Engineer: The target is single-stranded DNA-binding protein from Negativicutes: MNQVSLVGRLAREPEVFYSQAGKAVAKYCLAVPKRINGETGADFINCVSFGKTAETIGNYVTKGQQIGVTGRMDPGKYTNKEGNTRYYPQVIVPSFTFGARPKTTSRNTPLDSEEIPF

The starting minibinder is: SSEEEEEEQEELFRMLQHTFRNEYQFLLEELAEAEGDPEAREELEEEFEDFLEIYRDFNKAMREFEARRRRS

The predicted pose of the binder on its target:
């Protein structure tokens, strides 16, 4: 079994690559809270998503936004342009949700065009 | 600025190329493991086809980027 579940906030703006056909891959980093000897710190976990999930990340999730992810761990081994082996550990995330349930936003009228989803 | 941007783009392409190759292998393994479950296999095949569309576009973009780098 290879499964990772995390709740954290985006540490920086996501990096999104769009193909000519509009397909996407998104790279992002989660700051996951942790305690060290009773003190608060964070782990920074690299994540990647493809397709519709990547488009949603790029369109709606910004630095500081909390999300919950479930995916699998990838060691991220690759060869750079100099021919050297590098590692980029990352979680491959097929889908995401808000990590903390959003407070009940005012039940927005579906008539408010600023809040109409695609 | 242009040379620095192209170097960063090349590194991004190399990193993403590995990511796509790893996901491709993972999906092939998932398909093989679903052989005895026709409904799971059908769902995985649809997911795999969607992934291949993205992967094809990525490879095309990478080849076009490399072709531009060689001409400049």
């Amino acid at each position: 079994m290879n499964q990772v579940s995390l709740v954290g906030r985006l540490a920086r703006e996501p990096e999104v690559f769009y193909s000519q056909a509009g397909k996407a891959v998104a790279k992002y980093c989660l700051a996951v809270p942790k305690r060290i000897n009773g003190e608060t710190g964070a782990d920074f976990i690299n994540c990647v998503s493809f397709g519709k999930t990547a488009e949603t990340i790029g369109n709606y999730v910004t630095k500081g936004q909390q999300i919950g992810v479930t995916g699998r761990m990838d060691p991220g081994k690759y060869t750079n342009k100099e021919g050297n082996t590098r590692y980029y550990p990352q979680v491959i995330v097929p889908s995401f949700t808000f990590g903390a349930r959003p407070k009940t936003t005012s039940r927005n009228t579906p008539l408010d065009s600023e809040e109409i989803p695609f | 600025s242009s040379e620095e941007e192209e170097e960063e783009q090349e590194e991004l392409f190399r990193m993403l190329q590995h990511t796509f190759r790893n996901e491709y292998q993972f999906l092939l393994e998932e398909l093989a493991e679903a052989e005895g479950d026709p409904e799971a296999r059908e769902e995985l095949e649809e997911e795999f086809e969607d992934f291949l569309e993205i992967y094809r576009d990525f490879n095309k973009a990478m080849r076009e980027f490399e072709a531009r780098r060689r001409r400049s």

Analyst: Every structure and binding outcome here is computed, not measured.

Engineer: Does changing the binder's glutamate 53 to serine do anything to binding?

Analyst: Not really, it's predicted to be neutral. Glu53, on helix 2, only grazes target Lys23, and serine stays similarly peripheral. The starting design remains the template, the best so far, which each trial modifies and is compared with.

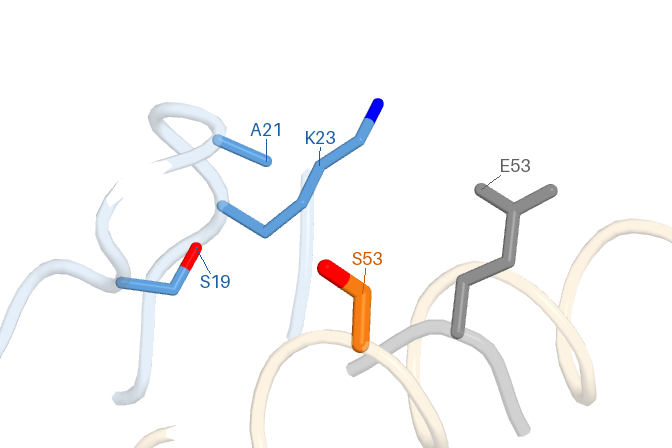
Glutamate 53 (gray) to serine (orange), with target Ser19, Ala21 and Lys23 in blue. Dashes in these pictures mark polar contacts in a single prediction; some don't hold up in repeat predictions, and the text doesn't count them.

Engineer: Do glutamate 11 to isoleucine, phenylalanine 26 to aspartate and phenylalanine 51 to leucine together damage the interface?

Analyst: Yes, predicted binding suffers. In the template, Glu11 hydrogen-bonds to target Tyr78, while Phe26 and Phe51 rest against target Arg72 and Phe50, respectively. Losing the aromatic rings may matter, but the variant's placement is uncertain and no replacement is isolated.

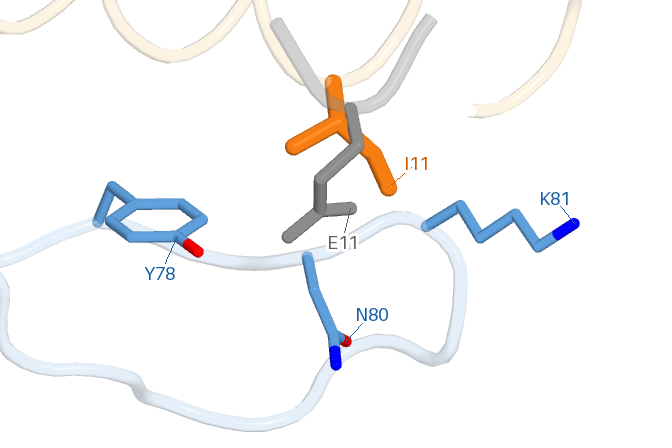
Glutamate 11 to isoleucine, overlaid on the earlier pose, with target Tyr78, Asn80 and Lys81.

Engineer: Is glutamate 7 to serine bad news for binding?

Analyst: Neither good nor bad, as modelled. Serine cannot keep Glu7's salt bridge to target Lys81, suggesting that this pairing is dispensable, though the new geometry is unclear.

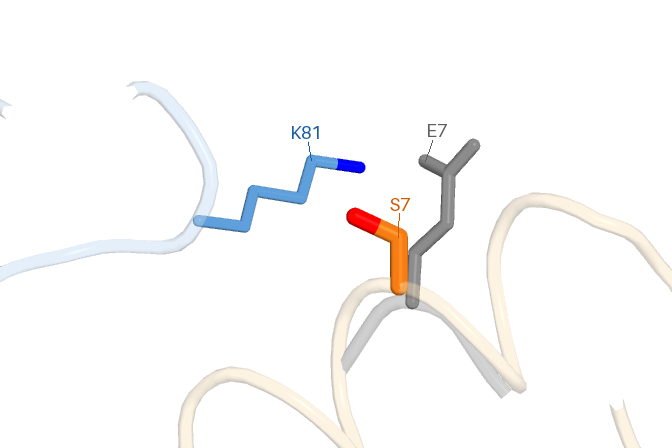
Glutamate 7 to serine, overlaid on the earlier pose, with target Lys81.

Engineer: Could phenylalanine 26 to tryptophan weaken the interaction?

Analyst: Unlikely; it's expected to stay similar. Tryptophan might offer target Arg72 a flat face as phenylalanine does, but there is no reliable structure to confirm that.

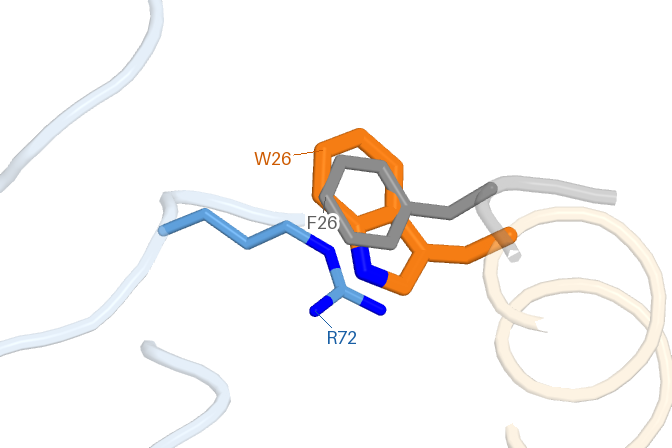
Phenylalanine 26 to tryptophan, with target Arg72.

Engineer: Assess whether histidine 18 to lysine damages binding.

Analyst: It doesn't; computed binding is stable. Lysine still lies against target Tyr78 but loses histidine's hydrogen bond to the backbone of target Lys77. A new salt bridge between binder Asp50 and target Lys23 may compensate.

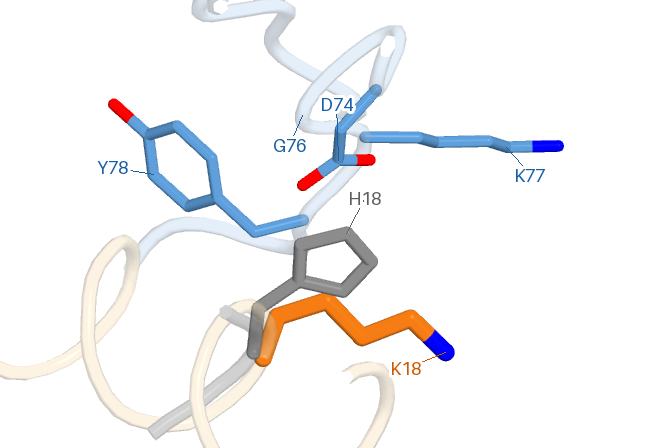
Histidine 18 to lysine, with target Lys77 and Tyr78.

Engineer: Does glutamate 7 to arginine make this a weaker binder?

Analyst: Not weaker, just equivalent in the prediction. Arginine's placement is uncertain, but tolerating a reversed charge again suggests that the bridge to target Lys81 contributes little.

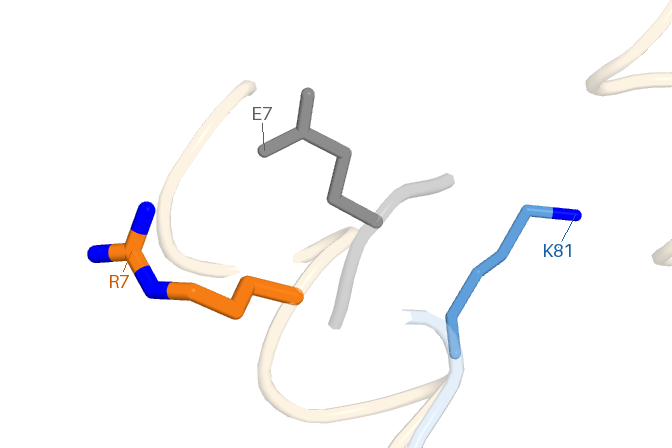
Glutamate 7 to arginine, with target Lys81.

Engineer: Do asparagine 22 to leucine and glutamate 23 to phenylalanine affect binding at all?

Analyst: Yes, they're predicted to weaken it. These hydrophobic side chains cannot reproduce Asn22's hydrogen bond to target Asp74 or Glu23's salt bridge to target Arg72. That charged patch may need polar partners, though the variant gives no dependable structure.

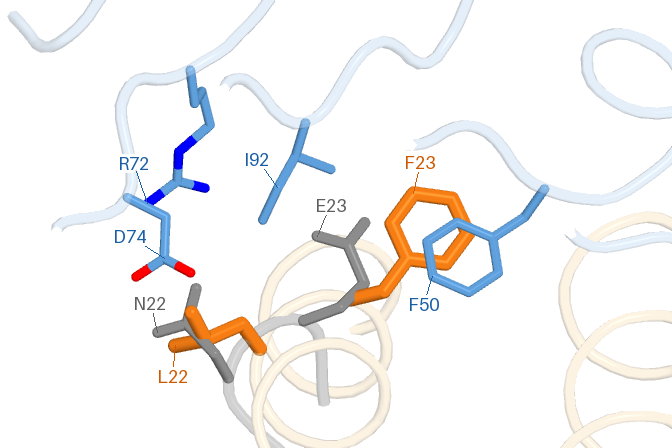
Asparagine 22 to leucine and glutamate 23 to phenylalanine, with target Phe50, Arg72 and Asp74.

Engineer: Do glutamate 10 to asparagine and phenylalanine 58 to tyrosine damage the interface?

Analyst: No, modelled binding holds. Glu10 brushes target Lys81 and Phe58 leans on target Phe17, whereas neither replacement keeps a consistent contact. Binder Thr19 gains a hydrogen bond to target Asp74, perhaps offsetting that.

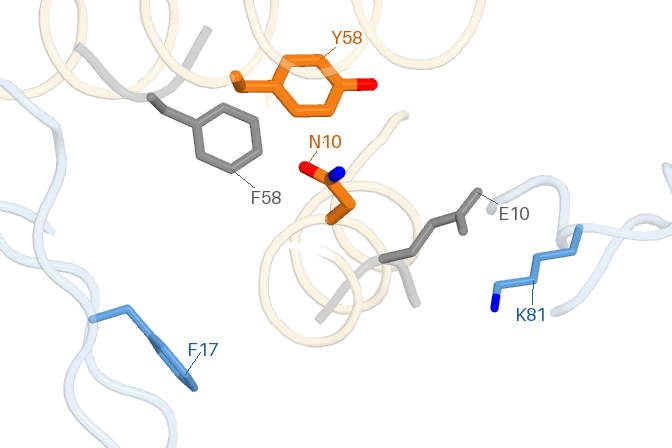
Glutamate 10 to asparagine and phenylalanine 58 to tyrosine, with target Phe17 and Lys81.

Engineer: Are arginine 14 to glutamine and phenylalanine 26 to tyrosine bad news?

Analyst: Neither good nor bad for predicted binding. Arg14 lies along target Asn80 and Lys81. Glutamine stays polar and tyrosine keeps a ring for target Arg72, which may suffice, but their contacts are unresolved.

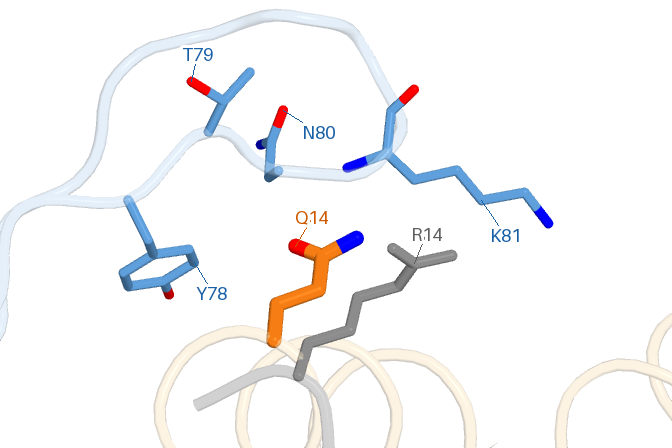
Arginine 14 to glutamine, with target Tyr78, Asn80 and Lys81.

Engineer: Could threonine 19 to histidine weaken the interaction?

Analyst: Yes, it's expected to. Thr19 nestles against target Val48 and Phe50 and hydrogen-bonds to target Gln90. Its methyl and hydroxyl suit this mixed site. Histidine may be too bulky, although its position is uncertain.

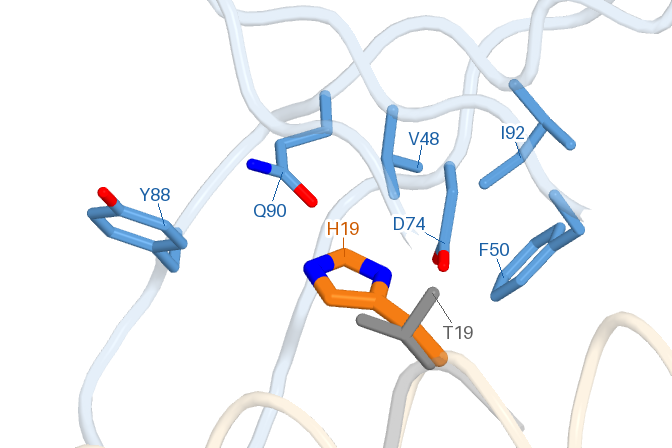
Threonine 19 to histidine, with target Val48, Phe50 and Gln90.

Engineer: Assess whether phenylalanine 20 to lysine, isoleucine 54 to leucine and glutamate 64 to aspartate damage binding.

Analyst: They do; computed binding suffers. Phe20 covers target Val25 and Phe50, Ile54 meets target Lys23, and Glu64 has no regular partner. A charge on that hydrophobic patch is a plausible cause, but this trial neither separates the replacements nor places them reliably.

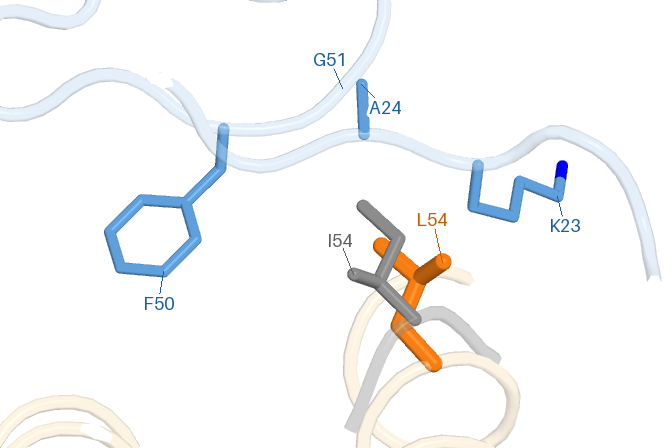
Isoleucine 54 to leucine, overlaid on the earlier pose, with target Lys23, Ala24 and Phe50.

Engineer: Does isoleucine 54 to leucine alone make a weaker binder?

Analyst: Not weaker; predicted stronger, in fact. Leucine keeps the contact with target Lys23 and adds target Ser19, Ala24 and Val25. Branching farther from the backbone seems to fit this surface better. This becomes the template, and the preceding loss probably comes from the other replacements.

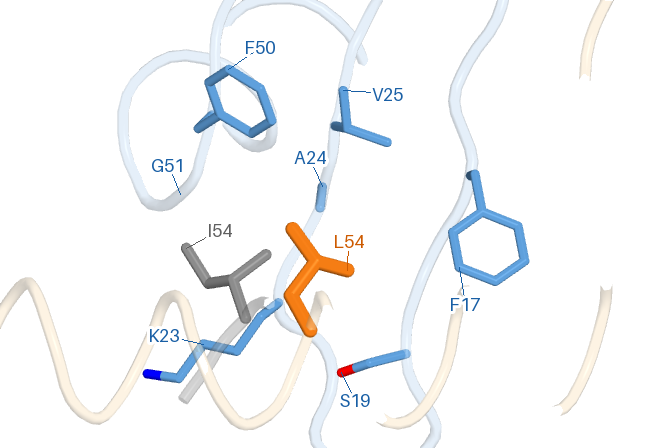
Isoleucine 54 to leucine, with target Ser19, Lys23, Ala24 and Val25.

Engineer: Does glutamate 11 to methionine do anything to binding?

Analyst: Not really, it's neutral as modelled. Methionine gives up the hydrogen bond and packing with target Tyr78 without finding another partner, so those contacts appear optional.

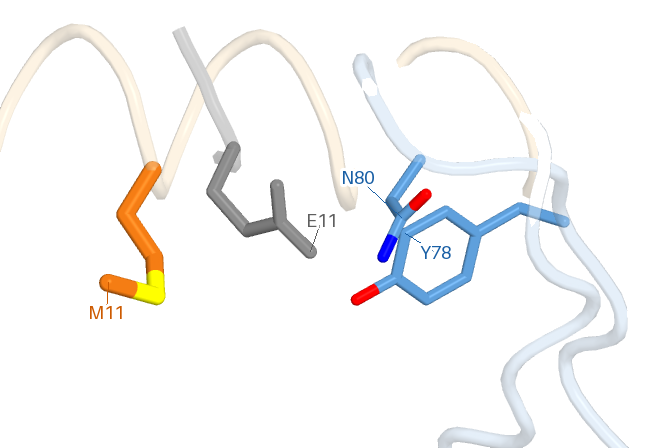
Glutamate 11 to methionine, with target Tyr78 and Asn80.

Engineer: Do glutamate 10 to arginine, arginine 14 to lysine and glutamate 23 to methionine damage the interface?

Analyst: Yes, predicted binding suffers severely. Glu10 and Arg14 both touch target Lys81, which Arg10 might repel, and methionine cannot keep Glu23's salt bridge to target Arg72. With combined replacements and no trustworthy placement, both explanations are tentative.

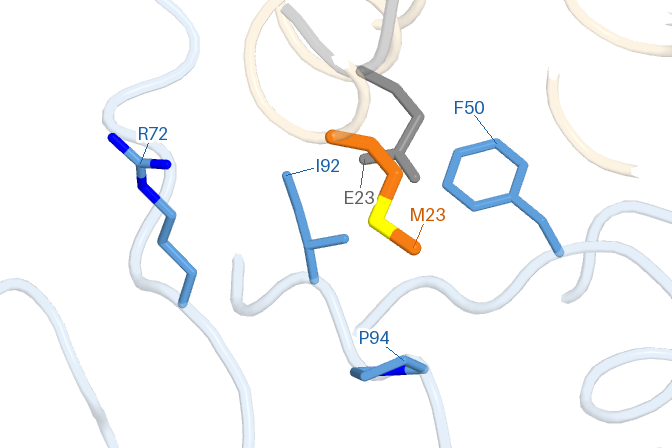
Glutamate 23 to methionine, with target Phe50, Arg72 and Pro94.

Engineer: Are leucine 12 to threonine and histidine 18 to alanine bad news?

Analyst: No, very good news: predicted binding improves greatly, and both enter the template. Thr12 still meets target Lys27. Ala18 keeps target Tyr78 but drops histidine's contacts with target Gly76 and Lys77. Smaller side chains may let helix 1 settle better, and alanine favors helices, but the contacts don't explain the gain or show which replacement supplies it.

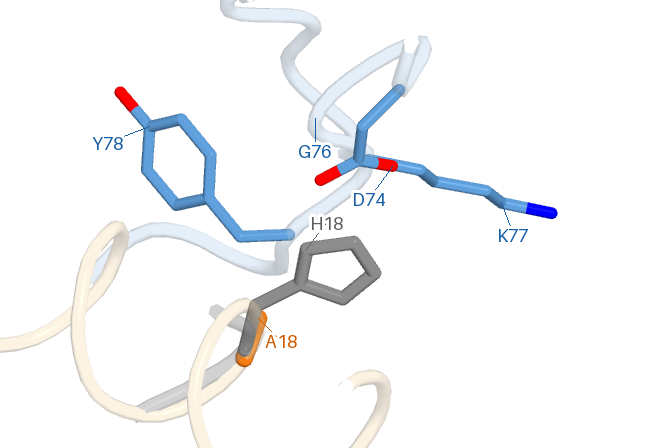
Histidine 18 to alanine, with target Gly76, Lys77 and Tyr78.

Engineer: Could arginine 14 to tyrosine, methionine 15 to glutamine and glutamate 23 to glutamine weaken the interaction?

Analyst: Unlikely; it's expected to stay similar, so the template stands. Tyr14 retains target Tyr78 and Lys81. Gln15 occupies methionine's site, adding hydrogen bonds to target Lys27 and Tyr78. Gln23 trades the salt bridge with target Arg72 for a hydrogen bond, suggesting that a neutral polar partner can serve.

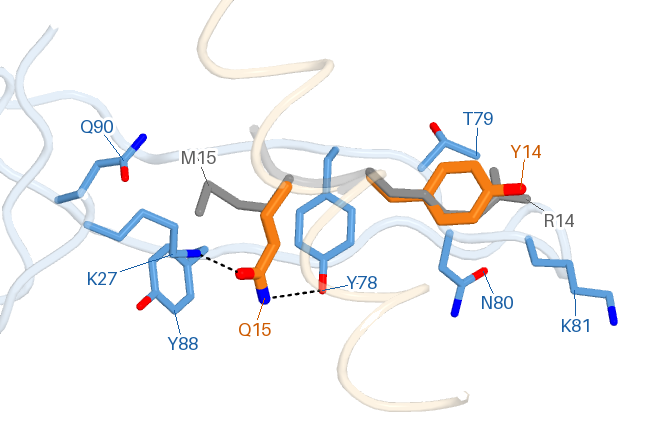
Arginine 14 to tyrosine and methionine 15 to glutamine, with target Lys27, Tyr78, Lys81 and Tyr88.

Engineer: Assess whether methionine 15 to histidine damages binding.

Analyst: It does; modelled binding suffers. Histidine keeps methionine's contacts with target Lys27, Tyr78 and Tyr88 and even hydrogen-bonds to target Gln90, so contacts don't account for the loss. Perhaps a rigid ring fits less comfortably than flexible methionine or glutamine.

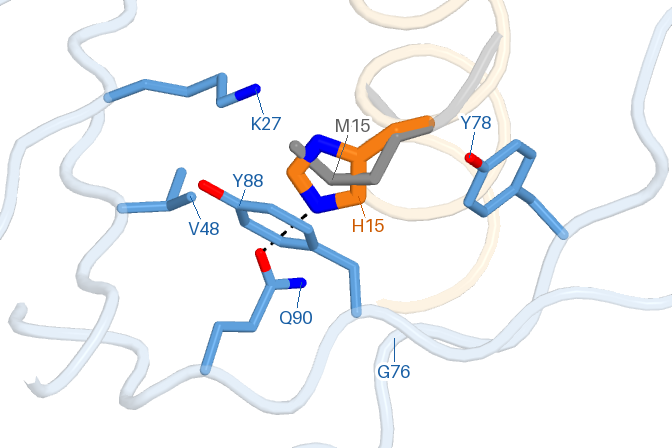
Methionine 15 to histidine, with target Lys27, Tyr78, Tyr88 and Gln90.

Engineer: Do glutamate 7 to isoleucine, glutamate 10 to alanine and glutamate 53 to histidine make a weaker binder?

Analyst: Not weaker, just equivalent by prediction. Glu10 rests on target Lys81, Glu7 skims it, and Glu53 skims target Ala21. None of the replacements holds a contact, consistent with a tolerant rim.

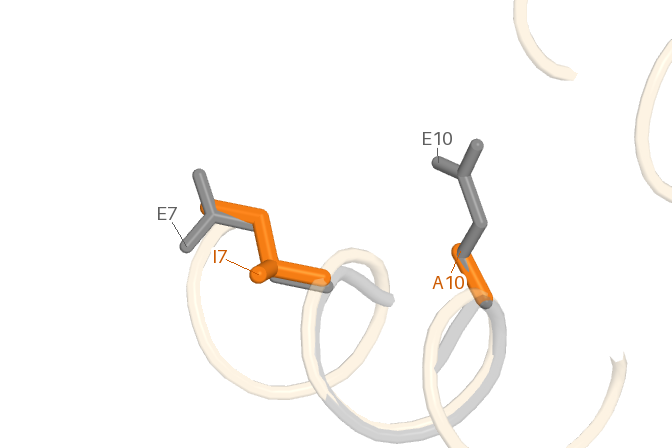
Glutamate 7 to isoleucine and glutamate 10 to alanine, with the old binder overlaid on the new pose and no target residue close enough to draw.

Engineer: Do glutamate 7 to aspartate, arginine 14 to tyrosine and alanine 61 to serine affect binding at all?

Analyst: Yes, they're predicted to strengthen it, and all join the template. Asp7 has no lasting contact, Tyr14 keeps arginine's contacts with target Tyr78, Asn80 and Lys81, and Ser61, like alanine, touches target Phe17. Elsewhere, binder Glu10 gains a salt bridge to target Lys81 and binder Leu44 reaches target Phe96. Those adjustments may help, but no single replacement can take the credit.

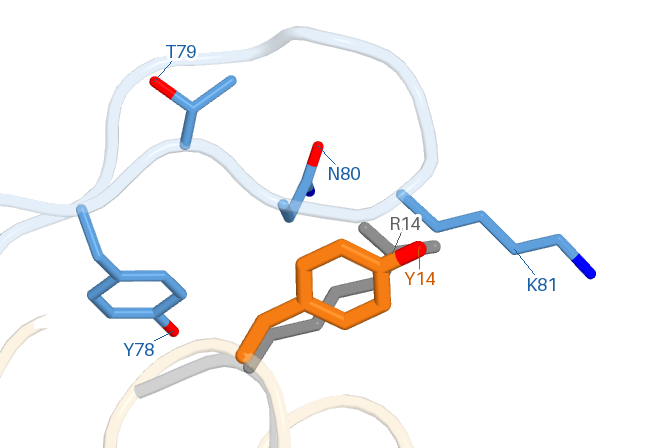
Arginine 14 to tyrosine, with target Tyr78, Asn80 and Lys81.

Engineer: Which design is best overall?

Analyst: That template, carrying Asp7, Thr12, Tyr14, Ala18, Leu54 and Ser61. Its interface is confidently modelled, and it's predicted to bind far better than the start: SSEEEEDEQEETFYMLQATFRNEYQFLLEELAEAEGDPEAREELEEEFEDFLELYRDFNKSMREFEARRRRS

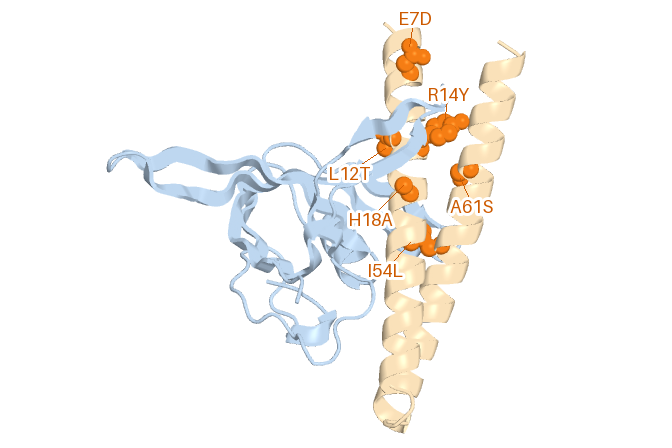
The final complex, with the target pale blue, the binder pale orange and side chains that differ from the start as orange spheres.

Engineer: What does this target want from a binder?

Analyst: The predictions favor a hydrophobic center with polar partners alongside. On helix 1, compact Thr19 and aromatic Phe20 cover target Val25, Val48 and Phe50, with threonine hydrogen-bonding to target Gln90. Polar Asn22 and Glu23 and an aromatic ring at binder position 26 engage target Arg72. Around target Tyr78, the favored arrangement is Tyr14, flexible Met15 and small Ala18, with Thr12 beside target Lys27.

On helix 2, leucine is preferred to isoleucine at 54, against target Lys23 through Val25. Phe51 meets target Phe50, while Phe58 and Ser61 meet target Phe17. Binder positions 7 and 53 appear permissive.

The predictions disfavor histidine at binder positions 15 and 19. Less certainly, because these come only in combinations, they argue against lysine at 20, aspartate at 26 and hydrophobic side chains at 22 and 23.